# Designing a minibinder against a DUF4864 domain-containing protein

The target is a DUF4864 domain-containing protein from Opitutae.

Target sequence: MKRICRCLARSLPAVAASLMLALTACSSENSEAAKLKQLERNFRAANQAKTIDPMLALYHLEGAADNTVALLKNALSYELGLPIASIDFEPLSGAPEEQIDYVHDGVTFGPSLPPRYRMRVSYDLKDRFSSLFTIGISPDGNWRIVCAKPKSETLPAPISLSNAPF

Starting binder: MSRYERLKRELKELIRLLRPLMEGDTAMGRKVEKELEEVEESGEESEESEKRLAEILEEFSPEKFQ

Computed backbone of the complex, before any changes:
Amino acid sequence: MKRICRCLARSLPAVAASLMLALTACSSENSEAAKLKQLERNFRAANQAKTIDPMLALYHLEGAADNTVALLKNALSYELGLPIASIDFEPLSGAPEEQIDYVHDGVTFGPSLPPRYRMRVSYDLKDRFSSLFTIGISPDGNWRIVCAKPKSETLPAPISLSNAPF
Amino acid sequence: MSRYERLKRELKELIRLLRPLMEGDTAMGRKVEKELEEVEESGEESEESEKRLAEILEEFSPEKFQ
């Protein structure tokens, strides 16, 4: 292999093969860091939008119940346009809220993506509060904000007789 | 329980459901808590207080828009 990602075919000098592996590893790490920076830029831009739709687009909403998405829209709208002091990516703290594991009206909910990091958005206001978001990698390889979704269908155990999606 | 107490419980449940979506001290959560405190400071379970709680709940809960 001239361009061996797996160059131990020994058709090339060991130095060349080692260099190709090193470049691949560096490129992968830079790609992750670059994509996290892209999420930060997209969040800042979405915060300045006229509607909440760009902010919602940062979430992985596949499988989420309609009422969950509607609640999220309401909550995000109160933060739209607030002055951002900082956006920081942090390891998961182990806090229960990061697990996205709860029961509501007999339906068990879980994360829409596996949680990977916490994104802390701090606002430049007098009382200086922060909103915390759980983020993960979507199947398309981009960082998205994790949403909650049902682990079972809308007609779960017999005690769940609600007509509305959760 | 009274309708007043049920409405208060529904508002608190709304904040609980928000936590997995947006952790921490959210702008919506702070506003709901402030408005609930103002109603509770009246100290009276009246038809007016229940109407106010229902209005707050409808503003912040999409399930109540139907």

Binding was never measured; every structure and outcome here is a computed prediction.

## Candidate 1

The edit puts aspartate in place of Glu23, in the binder loop after helix 1. Glu23 forms a salt bridge with target Arg118 and a backbone hydrogen bond with Leu132, but lies near the target's acidic Glu97 and Glu98.

Predicted affinity rises relative to the starting binder. Asp23 keeps both bonds and stays near Glu97 but no longer touches Glu98, so the shorter side chain probably eases charge repulsion. This design becomes the reference, the best so far and the base for further edits.

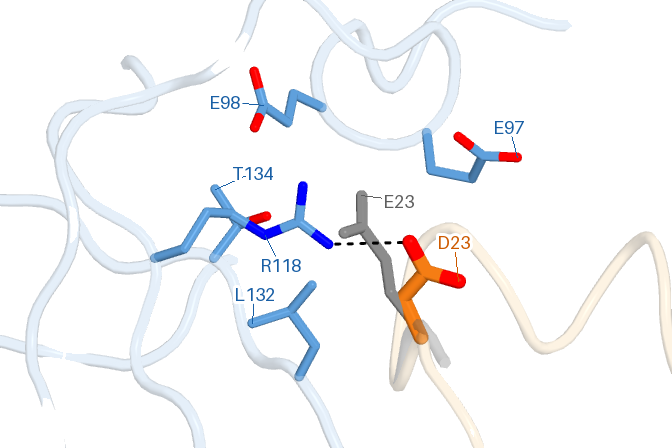
Aspartate in place of Glu23 near target Glu97, Glu98, Arg118 and Leu132, with the old side chain gray, the new one orange and target residues blue. Dashes in these pictures mark polar contacts in a single prediction; some don't hold up in repeat predictions, and the text doesn't count them.

## Candidate 2

Tyrosine goes in place of Pro20, and glutamate in place of Asp25. Pro20, in helix 1, rests against target Ile100 and Tyr102; loop residue Asp25 touches target Phe129 and bonds backbone to backbone with Ser130.

This variant probably binds much less strongly than the reference. Tyr20 trades Ile100 for Glu97, Glu25 pairs with Leu132 instead, and binder Leu21 loses its backbone hydrogen bond to target Tyr59. Either edit could be unseating the binder, and neither is kept.

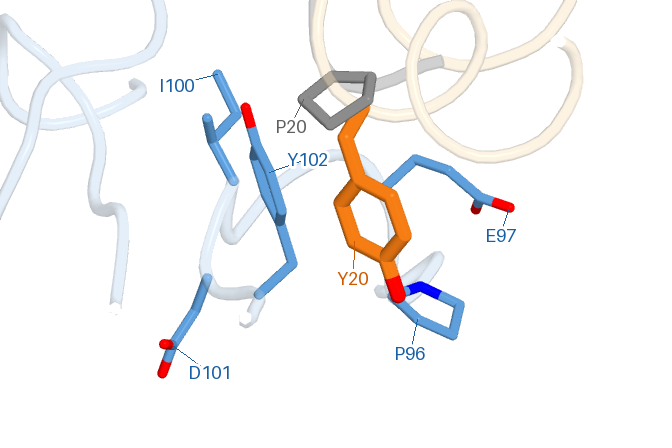
Tyrosine in place of Pro20, with target Glu97, Ile100 and Tyr102.

## Candidate 3

Here tyrosine alone goes in place of Pro20, the neighbor of target Ile100 and Tyr102.

With this edit, the binder is predicted to grip the target worse. Binder Leu18 leaves target Ala75, and Leu21 loses Tyr59 and Cys147. The large ring seems to push helix 1 out of position, so proline stays.

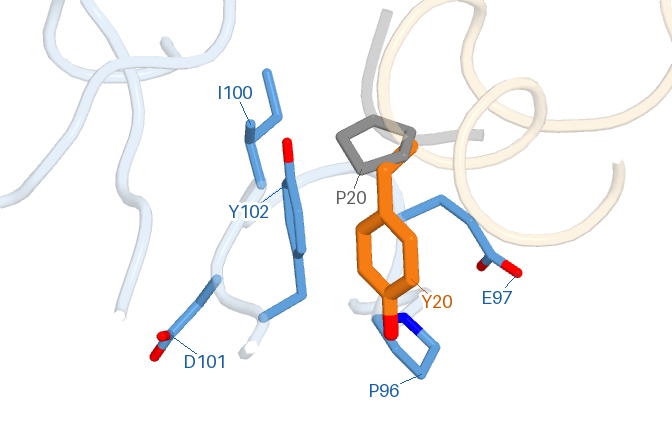
Tyrosine in place of Pro20, beside target Pro96, Glu97, Ile100 and Tyr102.

## Candidate 4

Phenylalanine goes in place of Arg19, which touches target Glu97 from helix 1. Glutamate goes in place of Arg30, which meets target Asp127 and Phe129 from helix 2.

Predicted affinity falls sharply, and the model finds no reliable binding arrangement. Both edits remove a positive charge beside a target carboxylate, and Glu30 could repel Asp127, but their effects cannot be separated. Both are dropped.

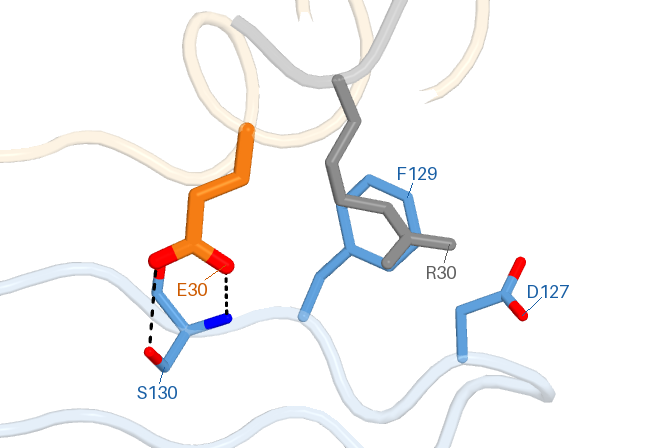
Glutamate in place of Arg30, with target Asp127, Phe129 and Ser130.

## Candidate 5

Phenylalanine goes in place of Leu17, and tryptophan in place of Arg19. In helix 1, Leu17 contacts target Tyr102, His104 and Phe166, while Arg19 contacts Glu97.

The variant probably binds far less strongly. Phe17 keeps Tyr102 but otherwise turns to Thr68, Leu71 and Phe109, and Trp19 still touches Glu97. The binder's backbone bonds to target Tyr59 and Ser130 disappear, suggesting that the added bulk disturbs the fit. The reference stands.

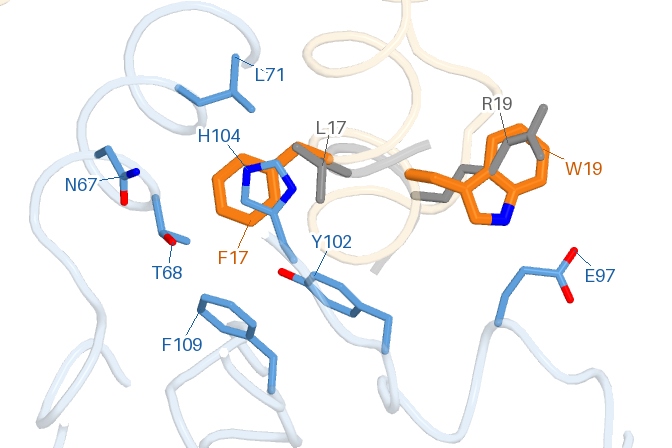
Phenylalanine in place of Leu17 and tryptophan in place of Arg19, among target Leu71, Glu97, Tyr102 and His104.

## Candidate 6

Lysine goes in place of Arg19, next to target Glu97. Glutamine goes in place of Glu63, which sits in the binder's tail without any lasting target contact.

With these edits, the binder is expected to grip the target better. Neither new residue touches the target consistently, so contacts do not explain the gain. Removing a negative charge might help, but neither edit is isolated. Both carry forward into the new reference.

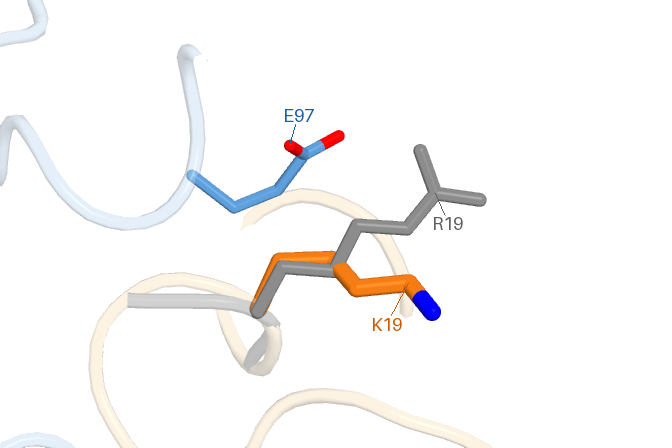
Lysine in place of Arg19, with target Glu97.

## Candidate 7

Arginine goes in place of Leu21, at the end of helix 1. The leucine nestles among target Thr68, Leu71, Leu72, Cys147 and Ala148, and its backbone bonds to Tyr59.

Computed affinity drops steeply, with no dependable placement of the binder. Burying a charge in this largely nonpolar pocket probably costs too much. Leucine stays.

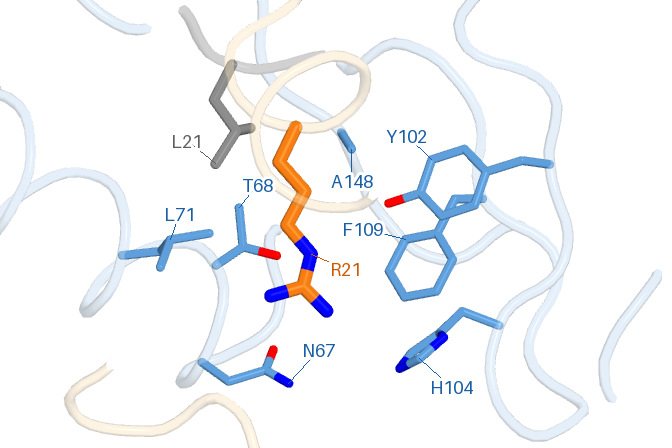
Arginine in place of Leu21, with target Thr68, Leu71, Tyr102 and Ala148.

## Candidate 8

Glycine goes in place of Asp23, the loop residue that touches target Glu97 and Leu132 and forms the salt bridge with Arg118.

The variant probably binds much more weakly and is set aside. Gly23 keeps only the backbone bond to Leu132, and binder Asp25 loses its bond to target Ser130. Losing the salt bridge and loosening the loop likely outweigh any relief from repulsion by Glu97.

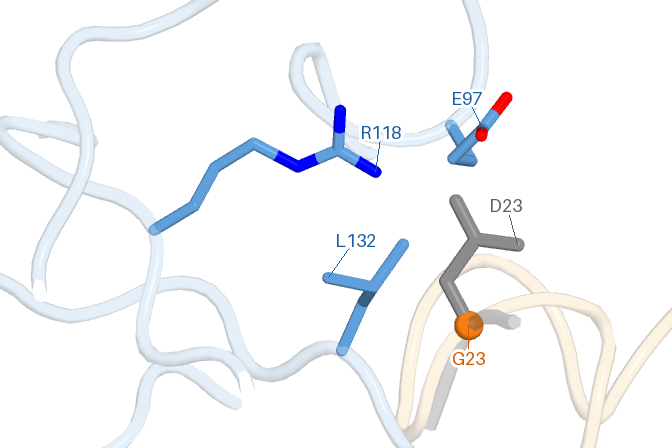
Glycine in place of Asp23, with target Glu97, Arg118 and Leu132.

## Candidate 9

Lysine goes in place of Leu21, in the pocket by target Leu71 and Leu72. Tyrosine goes in place of Met28, which lies against target Asn74, Ala75 and Tyr78 from helix 2.

With this pair, the predicted grip is far worse, and the model cannot settle on a complex. A buried charge at position 21 is the likely problem, as in candidate 7, though Tyr28 may contribute. Neither is kept.

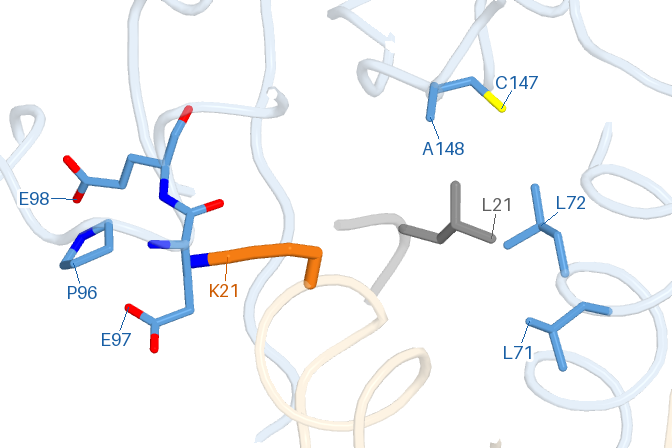
Lysine in place of Leu21, overlaid on the reference pose, with target Leu71, Leu72, Cys147 and Ala148.

## Candidate 10

Arginine goes in place of the pocket residue Leu21, and aspartate in place of Ser46, a binder loop residue with no stable target contact.

Predicted affinity falls greatly, and the binder's position is again uncertain. Arg21 does this alone, so the result says little about Asp46. The reference is unchanged.

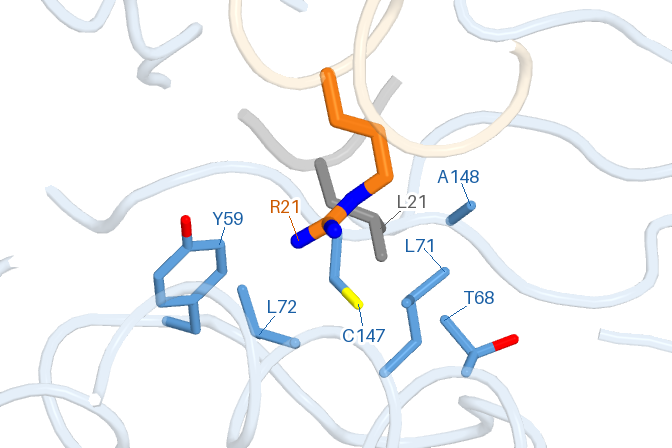
Arginine in place of Leu21, overlaid on the reference pose, with target Tyr59, Leu71, Leu72 and Cys147.

## Candidate 11

Glycine goes in place of Asp23, the partner of target Arg118. Phenylalanine goes in place of Met28, beside target Asn74, Ala75 and Tyr78.

The variant probably binds far less strongly and is discarded. The binder shifts: Gly23 makes backbone bonds with target Thr134 and Val146, and Phe28 exchanges Asn74 for Leu71. The new bonds apparently cannot replace the lost salt bridge and Leu21's bond to target Tyr59.

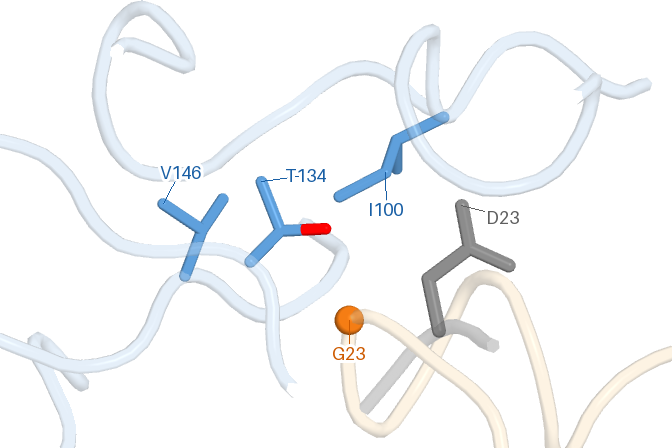
Glycine in place of Asp23, with the reference binder overlaid on the variant's pose, near target Ile100, Thr134 and Val146.

## Candidate 12

Tyrosine goes in place of Pro20, by target Ile100 and Tyr102, and phenylalanine in place of Met28, by Asn74, Ala75 and Tyr78.

With both rings, the modelled grip is much worse. Each keeps the old partners, and Tyr20 adds Glu97, but binder Met22 loses target Glu79 and binder Phe60 loses Tyr78. The extra bulk may pry neighbors away. Both edits are dropped.

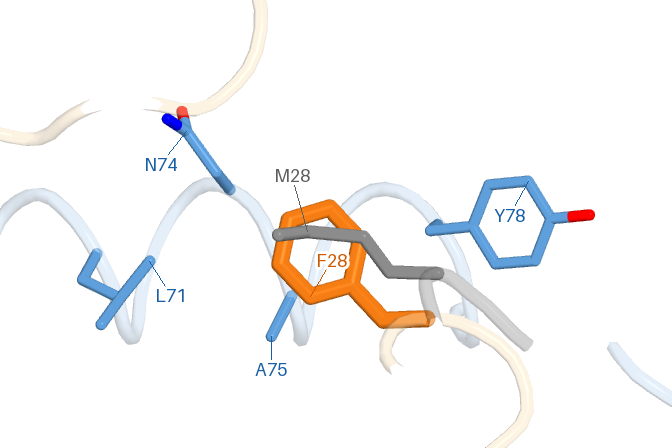
Phenylalanine in place of Met28, with target Leu71, Asn74, Ala75 and Tyr78.

## Candidate 13

Phenylalanine goes in place of Met28, and glutamine in place of Lys31. Both old residues meet target Tyr78 from helix 2, and Met28 also touches Asn74 and Ala75.

Predicted affinity stays about level. Gln31 still touches Tyr78, and Phe28 adds Leu71, while binder Leu21 loses Leu71 and Met22 loses Glu79. Gains and losses seem to cancel, and the reference stands.

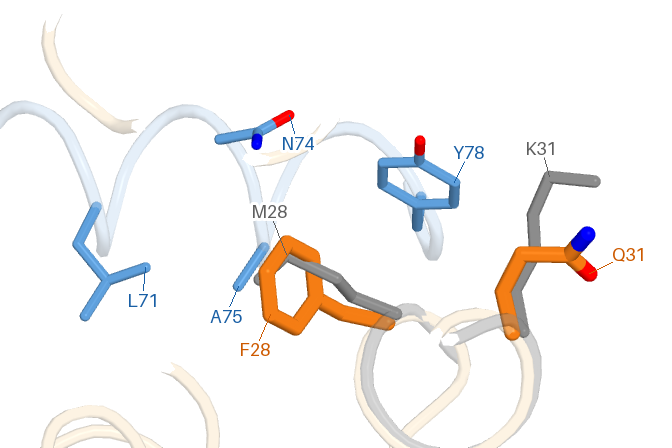
Phenylalanine in place of Met28 and glutamine in place of Lys31, with target Leu71, Asn74, Ala75 and Tyr78.

## Candidate 14

Tyrosine alone goes in place of Pro20, by target Ile100 and Tyr102, now in the reference carrying Lys19 and Gln63.

This variant probably binds much less strongly. Tyr20 adds Glu97, but binder Leu18 loses target Ala75, and Leu21 loses Tyr59 and Leu72. As in candidate 3, the ring appears to displace helix 1, and proline stays.

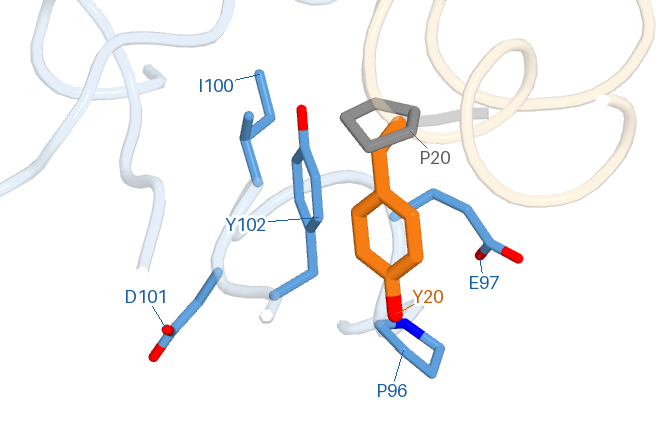
Tyrosine in place of Pro20, near target Glu97, Ile100, Asp101 and Tyr102.

## Candidate 15

Tyrosine goes in place of Pro20, by target Ile100 and Tyr102, and glutamate in place of Asp25, whose backbone bonds to target Ser130.

With these edits, the binder is predicted to grip far worse. Tyr20 leaves Ile100 for Glu97, Glu25 moves to Ser131 and Leu132, and the bond to target Tyr59 is lost. Tyr20 alone could account for the decline, so Glu25's share is unclear. Neither is kept.

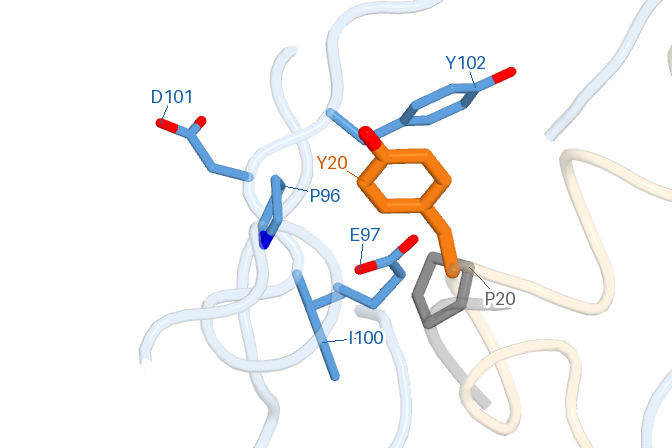
Tyrosine in place of Pro20, shown with target Pro96, Glu97, Ile100 and Tyr102.

## Candidate 16

Phenylalanine alone goes in place of Met28, which touches target Asn74, Ala75 and Tyr78.

Predicted affinity falls, and the edit is dropped. Phe28 touches only Tyr78, while binder Leu21 loses target Leu71 and Met22 loses Glu79. Flexible methionine probably fits this helical surface better than a rigid ring. Gln31 may have offset that cost in candidate 13.

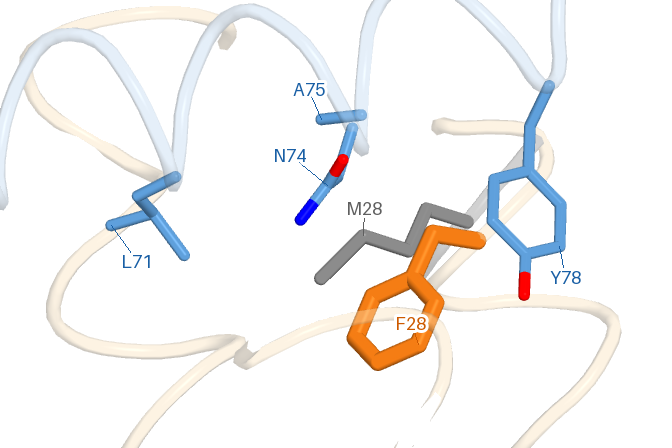
Phenylalanine in place of Met28, beside target Leu71, Asn74, Ala75 and Tyr78.

## What the target wants from a binder

The best design is candidate 6, carrying Asp23, Lys19 and Gln63. It is predicted to bind much more strongly than the starting binder, with a confidently modelled interface.

Final binder: MSRYERLKRELKELIRLLKPLMDGDTAMGRKVEKELEEVEESGEESEESEKRLAEILEEFSPQKFQ

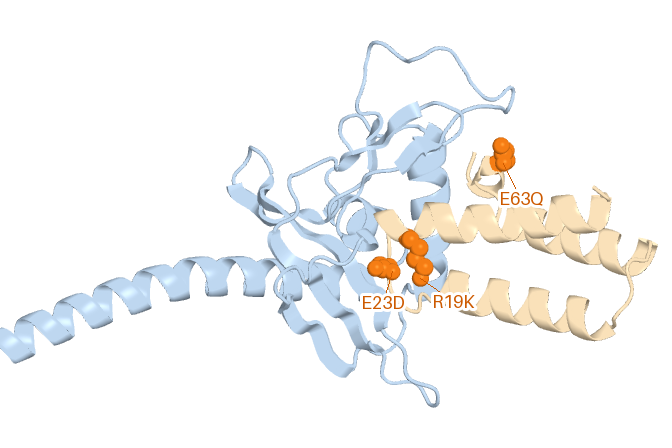
The final complex, with the target pale blue, the binder pale orange and side chains that differ from the start as orange spheres.

The predictions favor a nonpolar center, with binder Leu21 in the pocket by target Leu71, Leu72 and Cys147, and its backbone bonded to Tyr59. Compact Pro20 suits target Ile100 and Tyr102, and flexible Met28 suits Asn74, Ala75 and Tyr78. Binder Leu17, Leu18 and Met22 extend this surface, though none is tested alone.

In the loop, they favor a short acidic side chain at binder position 23 for target Arg118, along with backbone bonds to Leu132 and Ser130. Binder Arg30 pairs with target Asp127, and Lys19 with Gln63 helps for reasons that remain unclear.

They disfavor a positive charge at binder position 21, glycine at 23, tyrosine at 20 and phenylalanine alone at 28. Designs with an aromatic ring at 17 or 19 also fare poorly, though always with a second edit present.